What makes a minibinder better against a carboxymuconolactone decarboxylase-like protein

The target is a carboxymuconolactone decarboxylase-like domain-containing protein from Bacteroidota, and the sequence used here may be one domain of it.

Target sequence: METTLNFEIKTSENAPAASQSILAAAKKAYGFAPNLLGLMGNHPALLHAYWEGDNFLAKNSVLTPIERQVAFLSASYENNCHYCMAAHSTIGQMTKVPQDVIDALREGTTIPNAKLEALSQYVKATTVKRGRVSEEDIQNFLSAGFTQESMLEVITIVGFKVFTNYINYLAQTPVDAAFQANAWTPRS

The site is built mostly from helices, with a few loop residues. Its nonpolar side includes F32, L36, L37, I91, M94 and F179. Polar and charged residues, among them K27, D54, H88, Q93 and Q99, sit around and between these. The binder is a 67-residue minibinder: one long helix followed by three strands and a short tail. Its helix and its last strand and tail supply most of the contacts. All structures and all verdicts on binding below are computed; none is measured in an experiment.

Starting design: QDLTEEQYQKLFQLAAQILNGELEKSTELDKQLGFSDDVDAEVEYDEETNEAVVKVGDFTYTFALFN

Structure prediction before any mutation:
């Protein structure tokens, strides 16, 4: 990016006032302040929308923890996000996503699990088509055993990845040390 | 024991590798974070809370996972 953009990673001490309590709470909850949230903190409305939605989804999802990570990686792969591919590969390992599934998602190859592959394809279709999924996309997803409520959760997940994947490109978010073992190079 | 932010990030990375089966938990926690060789260690993912939980001796370190 040749444009001179310089978003500062904010802390609970130097962020806009409306971001400060969230950045403090995130550090307590996560053990460290992820660079992503420090960048979102430059604009409190973005940070609040992500933080509050993310916490609610974590407690109220109709997908399994493995299925959520598959969805996050699928959207992030299509959006070519270096940061979220690294972060969700690491979190995927913590939530016991099989490594061959993580590897397939990182490489853009077929997932060796038919239900997870169907989920991934529906998330990718929603991402690439900007919500305008075809009748075939819908049929393949429902036929794999997902529900109409799952379709709405995919909208939520893709929306969260718009918040995260877009700022990570715009700000060139440095990958936190916690995620560096799973660094991922964006496609050209 | 209070850890620095750098040590918390290292613990997070090690916890992921232990849960994935890449690392032996007792050896790497001792080696990289300075816990005693004799300290019991456990690493678990709690699906109900969506947290990684690391127990080292009498200390518990909890990592909420974000989306």

This design is the first reference. Each trial edits the current reference, and an edited design replaces it only if it is predicted to bind better.

Is the interaction with the target likely to be reinforced by E5Q/L19W, two edits on the binder's helix? No, it is likely undermined, and by a large margin. In the reference, E5 forms a salt bridge with the target's K27, packs against F32 and hydrogen-bonds to the backbone of A33. Q5 keeps only the F32 contact. L19 rests on the target's M94, whereas W19 moves to K96 and hydrogen-bonds to the backbone of Q93. Glutamine has no charge to pair with K27, which may contribute, but the two edits come together and neither can be blamed alone. The starting design remains the reference.

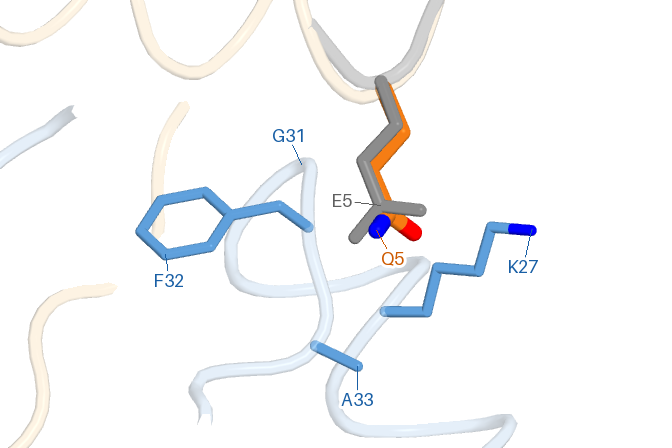
Close-up of E5Q, with the old side chain in gray, the new one in orange and the target's K27, G31, F32 and A33 in blue. Each close-up shows one of several predicted models, with close polar atoms joined by dashes; a bond that most other predictions lack is treated as absent in the text.

Does N50A, on the binder's second strand, impair binding of this binder to the target? Yes, binding is predicted to be impaired, and badly. Yet N50 does little at the interface: it only grazes the target's A58, R68 and T95, and A50 makes no lasting contact at all. Elsewhere, binder residues Q13 and N20 even pick up contacts. The size of the predicted loss is therefore not explained by the contacts, and the reference keeps N50.

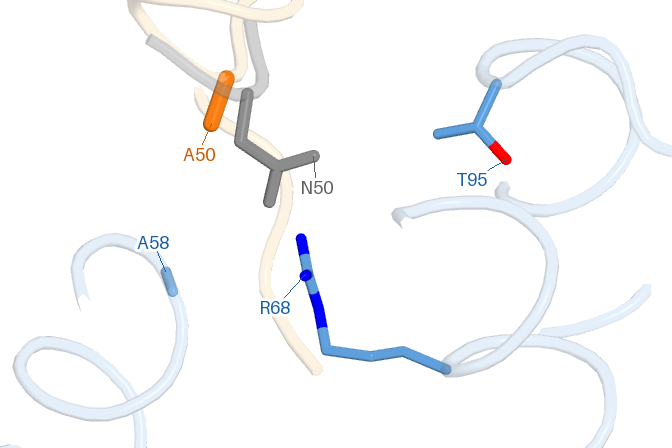
Close-up of N50A, with the target's A58, R68 and T95.

Characterise the effect of L65E on binding to the target; the residue lies in the binder's tail, just after the third strand. Unfavourable: binding is predicted to suffer greatly. L65 packs against the target's I91 and M94, two nonpolar side chains. With E65 in its place, the model no longer settles on a dependable position for the residue. A likely reason is that a negative charge is a poor substitute for a greasy side chain beside isoleucine and methionine. The reference is unchanged.

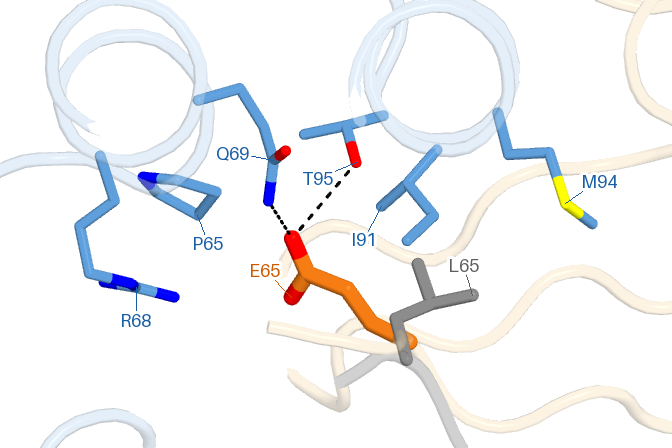
Close-up of L65E, with the target's P65, R68, Q69, I91, M94 and T95.

Rate Q9L/A64V as positive, negative, or null for affinity. Negative, most likely, and strongly so. Q9, on the helix, packs against the target's F32, A177 and A178, and its side chain hydrogen-bonds to the backbone of both alanines. A64, on the third strand, pairs backbone to backbone with the target's A29 and also touches Y30. After the edits, neither L9 nor V64 has a reliably modelled place. Leucine cannot make the side-chain hydrogen bonds of glutamine, which may be part of the loss, but the pair does not show how much each edit costs. Both edits are dropped.

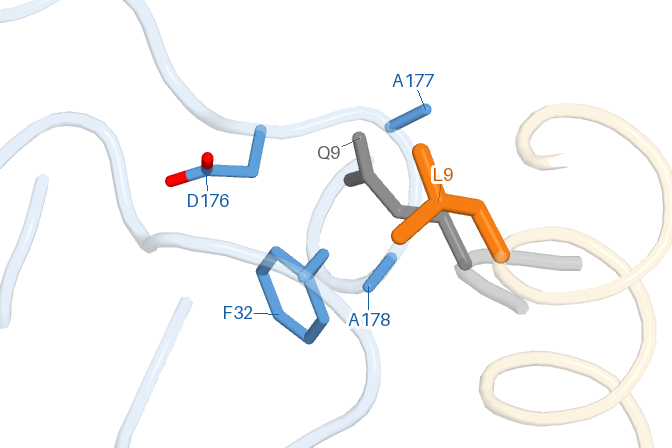
Close-up of Q9L, with the target's F32, D176, A177 and A178.

Is the N20R variant, changed near the end of the binder's helix, going to bind the target worse? Yes, worse, according to the prediction, though the drop is less severe than in the trials so far. N20 packs against the target's Q93 and hydrogen-bonds to Q99. R20 still touches both and adds a hydrogen bond to N182, so its own contacts look no poorer. Other parts of the helix shift, however: F12 loses F32 and A16 loses M94, and in the tail L65 also loses M94. The longer, charged side chain may disturb this nonpolar packing. N20 stays in the reference.

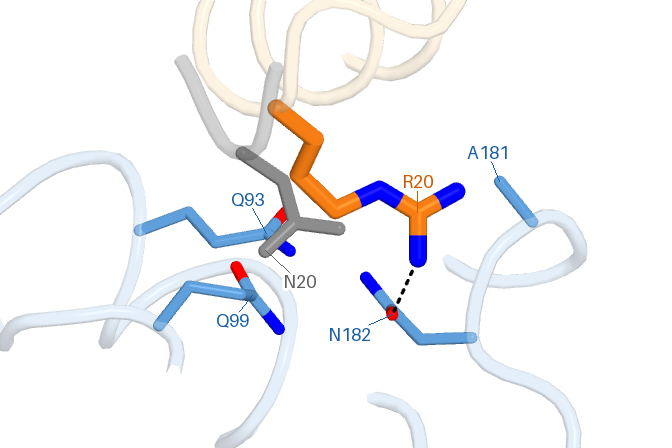
Close-up of N20R, with the old binder laid onto the new pose and the target's Q93, Q99, A181 and N182.

Does A16K sacrifice binding strength? Yes, much of the predicted strength is sacrificed. A16 is a small residue on the binder's helix, resting against the target's M94. K16 cannot be placed there with any certainty. The probable difficulty is that a long, positively charged side chain replaces a small nonpolar one next to a nonpolar methionine. The reference keeps its alanine.

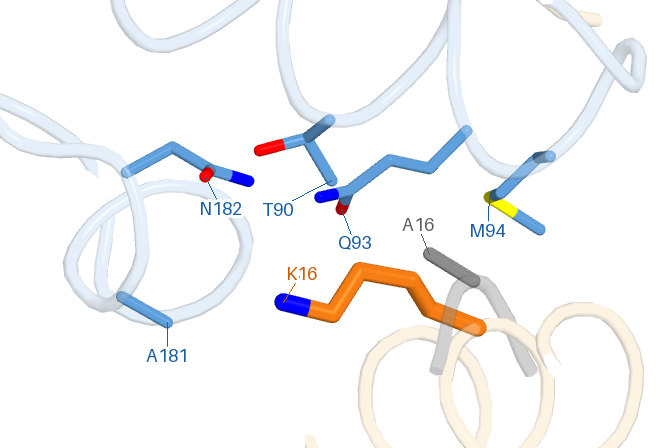
Close-up of A16K, with the target's T90, Q93, M94, A181 and N182.

Is the interaction with the target likely to be reinforced by T62I, on the binder's third strand? No, it is likely left about as it is. T62 makes only slight contact with the target's A29, and I62 does the same. Q13 gains a hydrogen bond to the backbone of A181, with no clear benefit in the prediction. A position with so little contact probably has little to offer or to lose here. The edit is not carried forward.

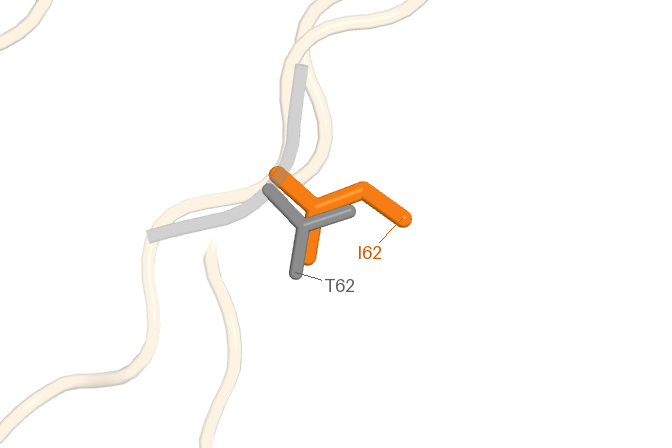
Close-up of T62I, where no target residue is close enough to be drawn.

Does F12V, in the middle of the binder's helix, impair binding of this binder to the target? No; binding is predicted to be left roughly intact. F12 spreads over the target's F32, T90, M94, A178 and F179, while V12 reaches only M94 and A178. That is a marked loss of contact for so small a change in outcome. Valine is still nonpolar, which may be enough to keep the spot suitably filled, and F63 picks up a contact with M94. As the edit brings no gain, F12 stays.

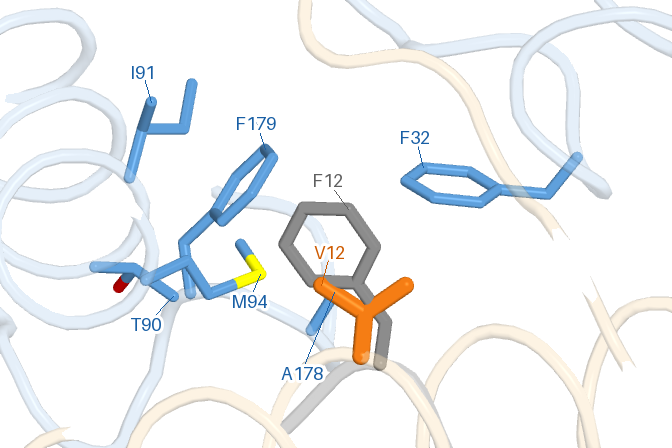
Close-up of F12V, with the target's F32, T90, I91, M94, A178 and F179.

Characterise the effect of N20Q/Y45L on binding to the target, one edit on the helix and one on the first strand. Unfavourable: a large loss of binding is predicted. Q20 still packs against the target's Q93 but no longer hydrogen-bonds to Q99. Y45 touches the target's P65 and T95, and L45 keeps only T95. Q13 gains hydrogen bonds to the backbone of Q180 and A181, which evidently do not make up the difference. The lost bond to Q99 and the lost contact with P65 are both plausible causes, and the trial cannot separate them. The reference is unchanged.

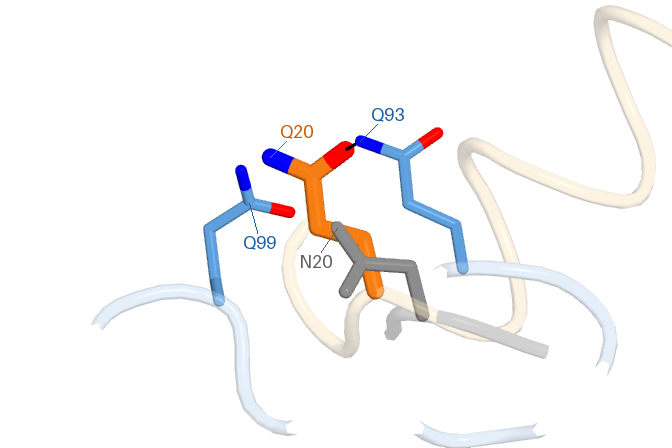
Close-up of N20Q, with the target's Q93 and Q99.

Rate Y45S/F63Y as positive, negative, or null for affinity. Negative, most likely, again by a wide margin. On the first strand, S45 gives up the packing of Y45 on the target's P65 and T95 in exchange for a hydrogen bond to the backbone of M94. On the third strand, F63 touches G31, while Y63 moves to Y30 and remains aromatic. Serine is too small to replace the broad face of tyrosine, which may account for some of the loss, though F63Y cannot be cleared. Neither edit is kept.

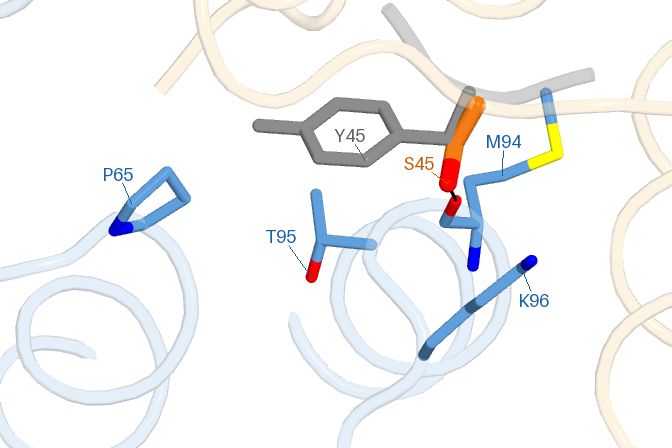
Close-up of Y45S, with the target's P65, M94, T95 and K96.

Is the E5S variant going to bind the target worse? No, about equally, by prediction. This edit removes the salt bridge from E5 to the target's K27 and the hydrogen bond to the backbone of A33, leaving S5 with only a light touch on F32. Since so much contact disappears at so little predicted cost, the salt bridge is probably not a main support of this interface. Q13 gains a hydrogen bond to the backbone of A181, which might compensate a little. E5 stays in the reference all the same.

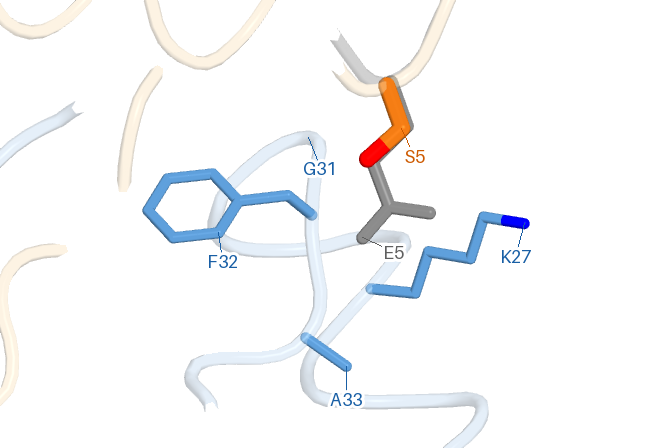
Close-up of E5S, with the target's K27, G31, F32 and A33.

Does E5D/L19I, at two helix positions, sacrifice binding strength? No, strength is predicted to be about preserved. D5 keeps the salt bridge with the target's K27 but loses the contacts with F32 and A33. I19 keeps L19's packing on M94 and adds K96. Both replacements resemble the originals, one still negatively charged and the other still nonpolar, which fits the small effect. The reference does not change.

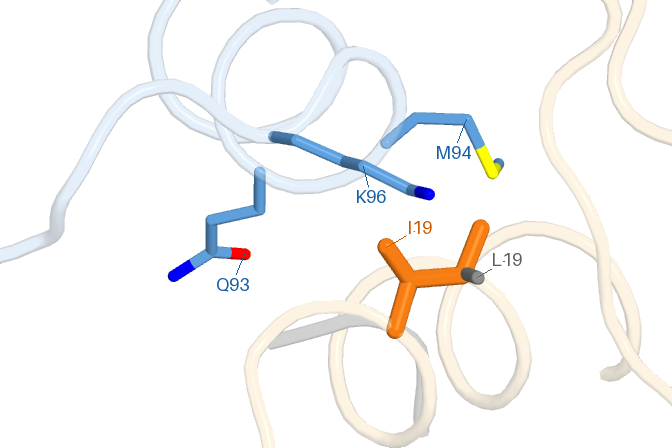
Close-up of L19I, with the target's Q93, M94 and K96.

Is the interaction with the target likely to be reinforced by Q9F, on the binder's helix? No, it is likely undermined, and heavily. Q9 packs on the target's F32, A177 and A178 and hydrogen-bonds through its side chain to the backbone of the two alanines. F9 has no dependable modelled position. Phenylalanine is nonpolar and cannot replace those hydrogen bonds, a likely reason for the loss. Q9 remains.

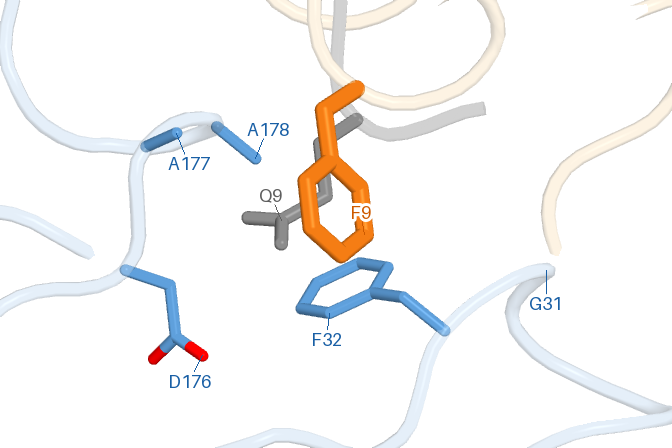
Close-up of Q9F, with the target's G31, F32, D176, A177 and A178.

Does A64S/N67L, on the third strand and at the very end of the tail, impair binding of this binder to the target? No, it is predicted to improve binding. S64 keeps the backbone pairing with the target's A29 that A64 has, though not its packing on A29 and Y30. N67 packs on D54 and F72, hydrogen-bonds to D54, and uses its backbone to bond with Y50, D54, H88 and K161. L67 keeps the backbone bonds except the one to K161, and its side chain now packs on P34, L37, I91 and F179. A nonpolar side chain among mostly nonpolar neighbours is a reasonable explanation, but the share of each edit is unknown. Both are carried forward, and this design becomes the reference.

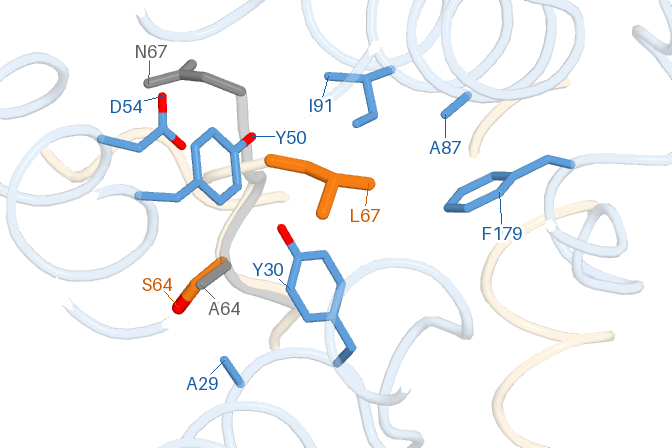
Close-up of N67L and A64S, with the target's A29, Y30, Y50, D54, A87, I91 and F179.

Characterise the effect of A52V, on the second strand, on binding to the target. Favourable: binding is predicted to improve. In the new reference A52 only just reaches the target's M94, whereas V52 packs firmly against it. Valine is larger than alanine and equally nonpolar, so it probably fills space beside the methionine better. The edit stands alone, so the predicted gain belongs to it. V52 joins S64 and L67 in the reference.

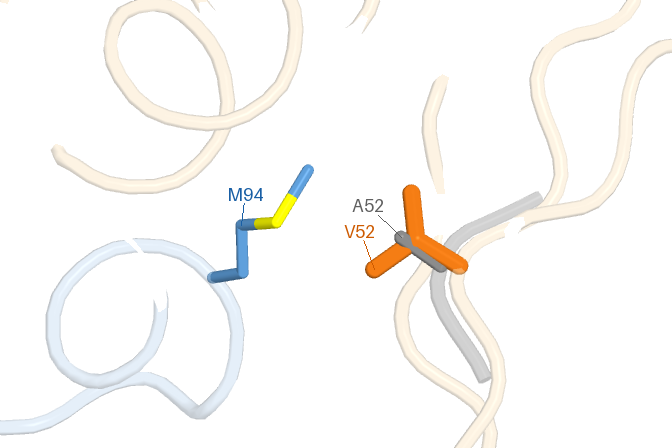
Close-up of A52V, with the target's M94.

Rate L23D/F59K as positive, negative, or null for affinity. Null, most likely. L23 lies in a loop and F59 on the third strand, and neither has a lasting contact with the target, before or after. Changing them to charged residues therefore puts no charge against the target's surface, which probably explains the small effect. E5 gains a contact with F32 and Q13 a hydrogen bond to the backbone of A181, without a clear benefit. The reference stays as it is.

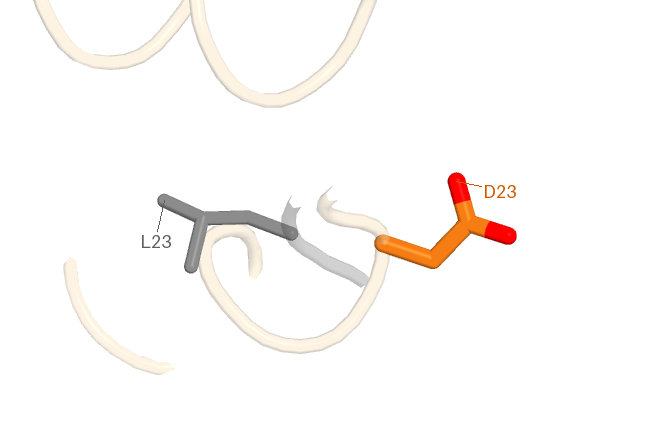
Close-up of L23D, where no target residue is close enough to be drawn.

Is the N20H/L67V variant going to bind the target worse? Yes, worse, by prediction. H20 keeps the hydrogen bond to the target's Q99 and the packing on Q93, and also packs on Q99. V67 changes more: it leaves P34, L37, I91 and F179 for Y50, D54, F72 and F160, and its backbone bonds to Y50 and D54 but no longer to H88. Valine is smaller than leucine and may fill the nonpolar pocket less well, though the histidine could also play a part. Neither edit is kept.

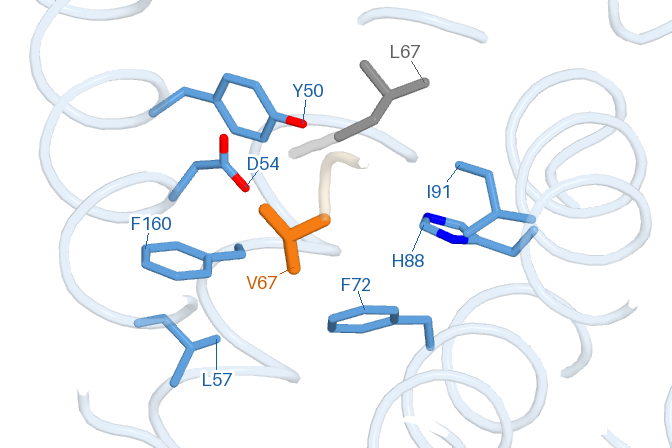
Close-up of L67V, with the target's Y50, D54, L57, F72, H88, I91 and F160.

The best design overall is thus the reference set by A52V, which carries A64S, N67L and A52V and is predicted to bind better than the starting design.

Final design: QDLTEEQYQKLFQLAAQILNGELEKSTELDKQLGFSDDVDAEVEYDEETNEVVVKVGDFTYTFSLFL

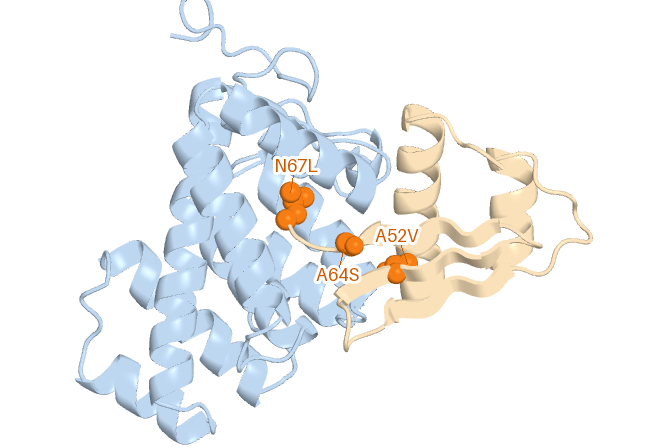
The whole final complex, with the target in pale blue, the binder in pale orange and the side chains that differ from the start as orange spheres.

What does this target want from a binder? The predictions favor a nonpolar core around the target's M94, I91 and F179. Position 65 wants a nonpolar residue such as leucine, not an acid. Position 16 wants to stay small and uncharged, and position 52 gains from valine over alanine. At position 67, leucine appears in the improved design and valine in a weaker one, which suggests a larger nonpolar side chain, but both came with other edits.

Polar residues matter at particular places. Q9 looks hard to replace: phenylalanine alone is costly, and leucine fails in a pair. N20 is best left alone, since arginine alone weakens predicted binding and glutamine and histidine each appear in weaker pairs. Y45 is probably worth keeping, though its edits were never tested alone. N50 should also stay, for reasons the contacts do not show.

Other positions are more forgiving. F12 tolerates valine, and E5 tolerates serine, so the salt bridge to the target's K27 seems useful at most. At position 19, isoleucine is accepted in a pair, while tryptophan appears in a poor one. Positions 23, 59 and 62, with little or no contact, offer little to gain from the edits tried. Above all, avoid placing charge against the nonpolar surface around M94, and do not count contacts alone: several edits gain some and are still predicted to bind worse.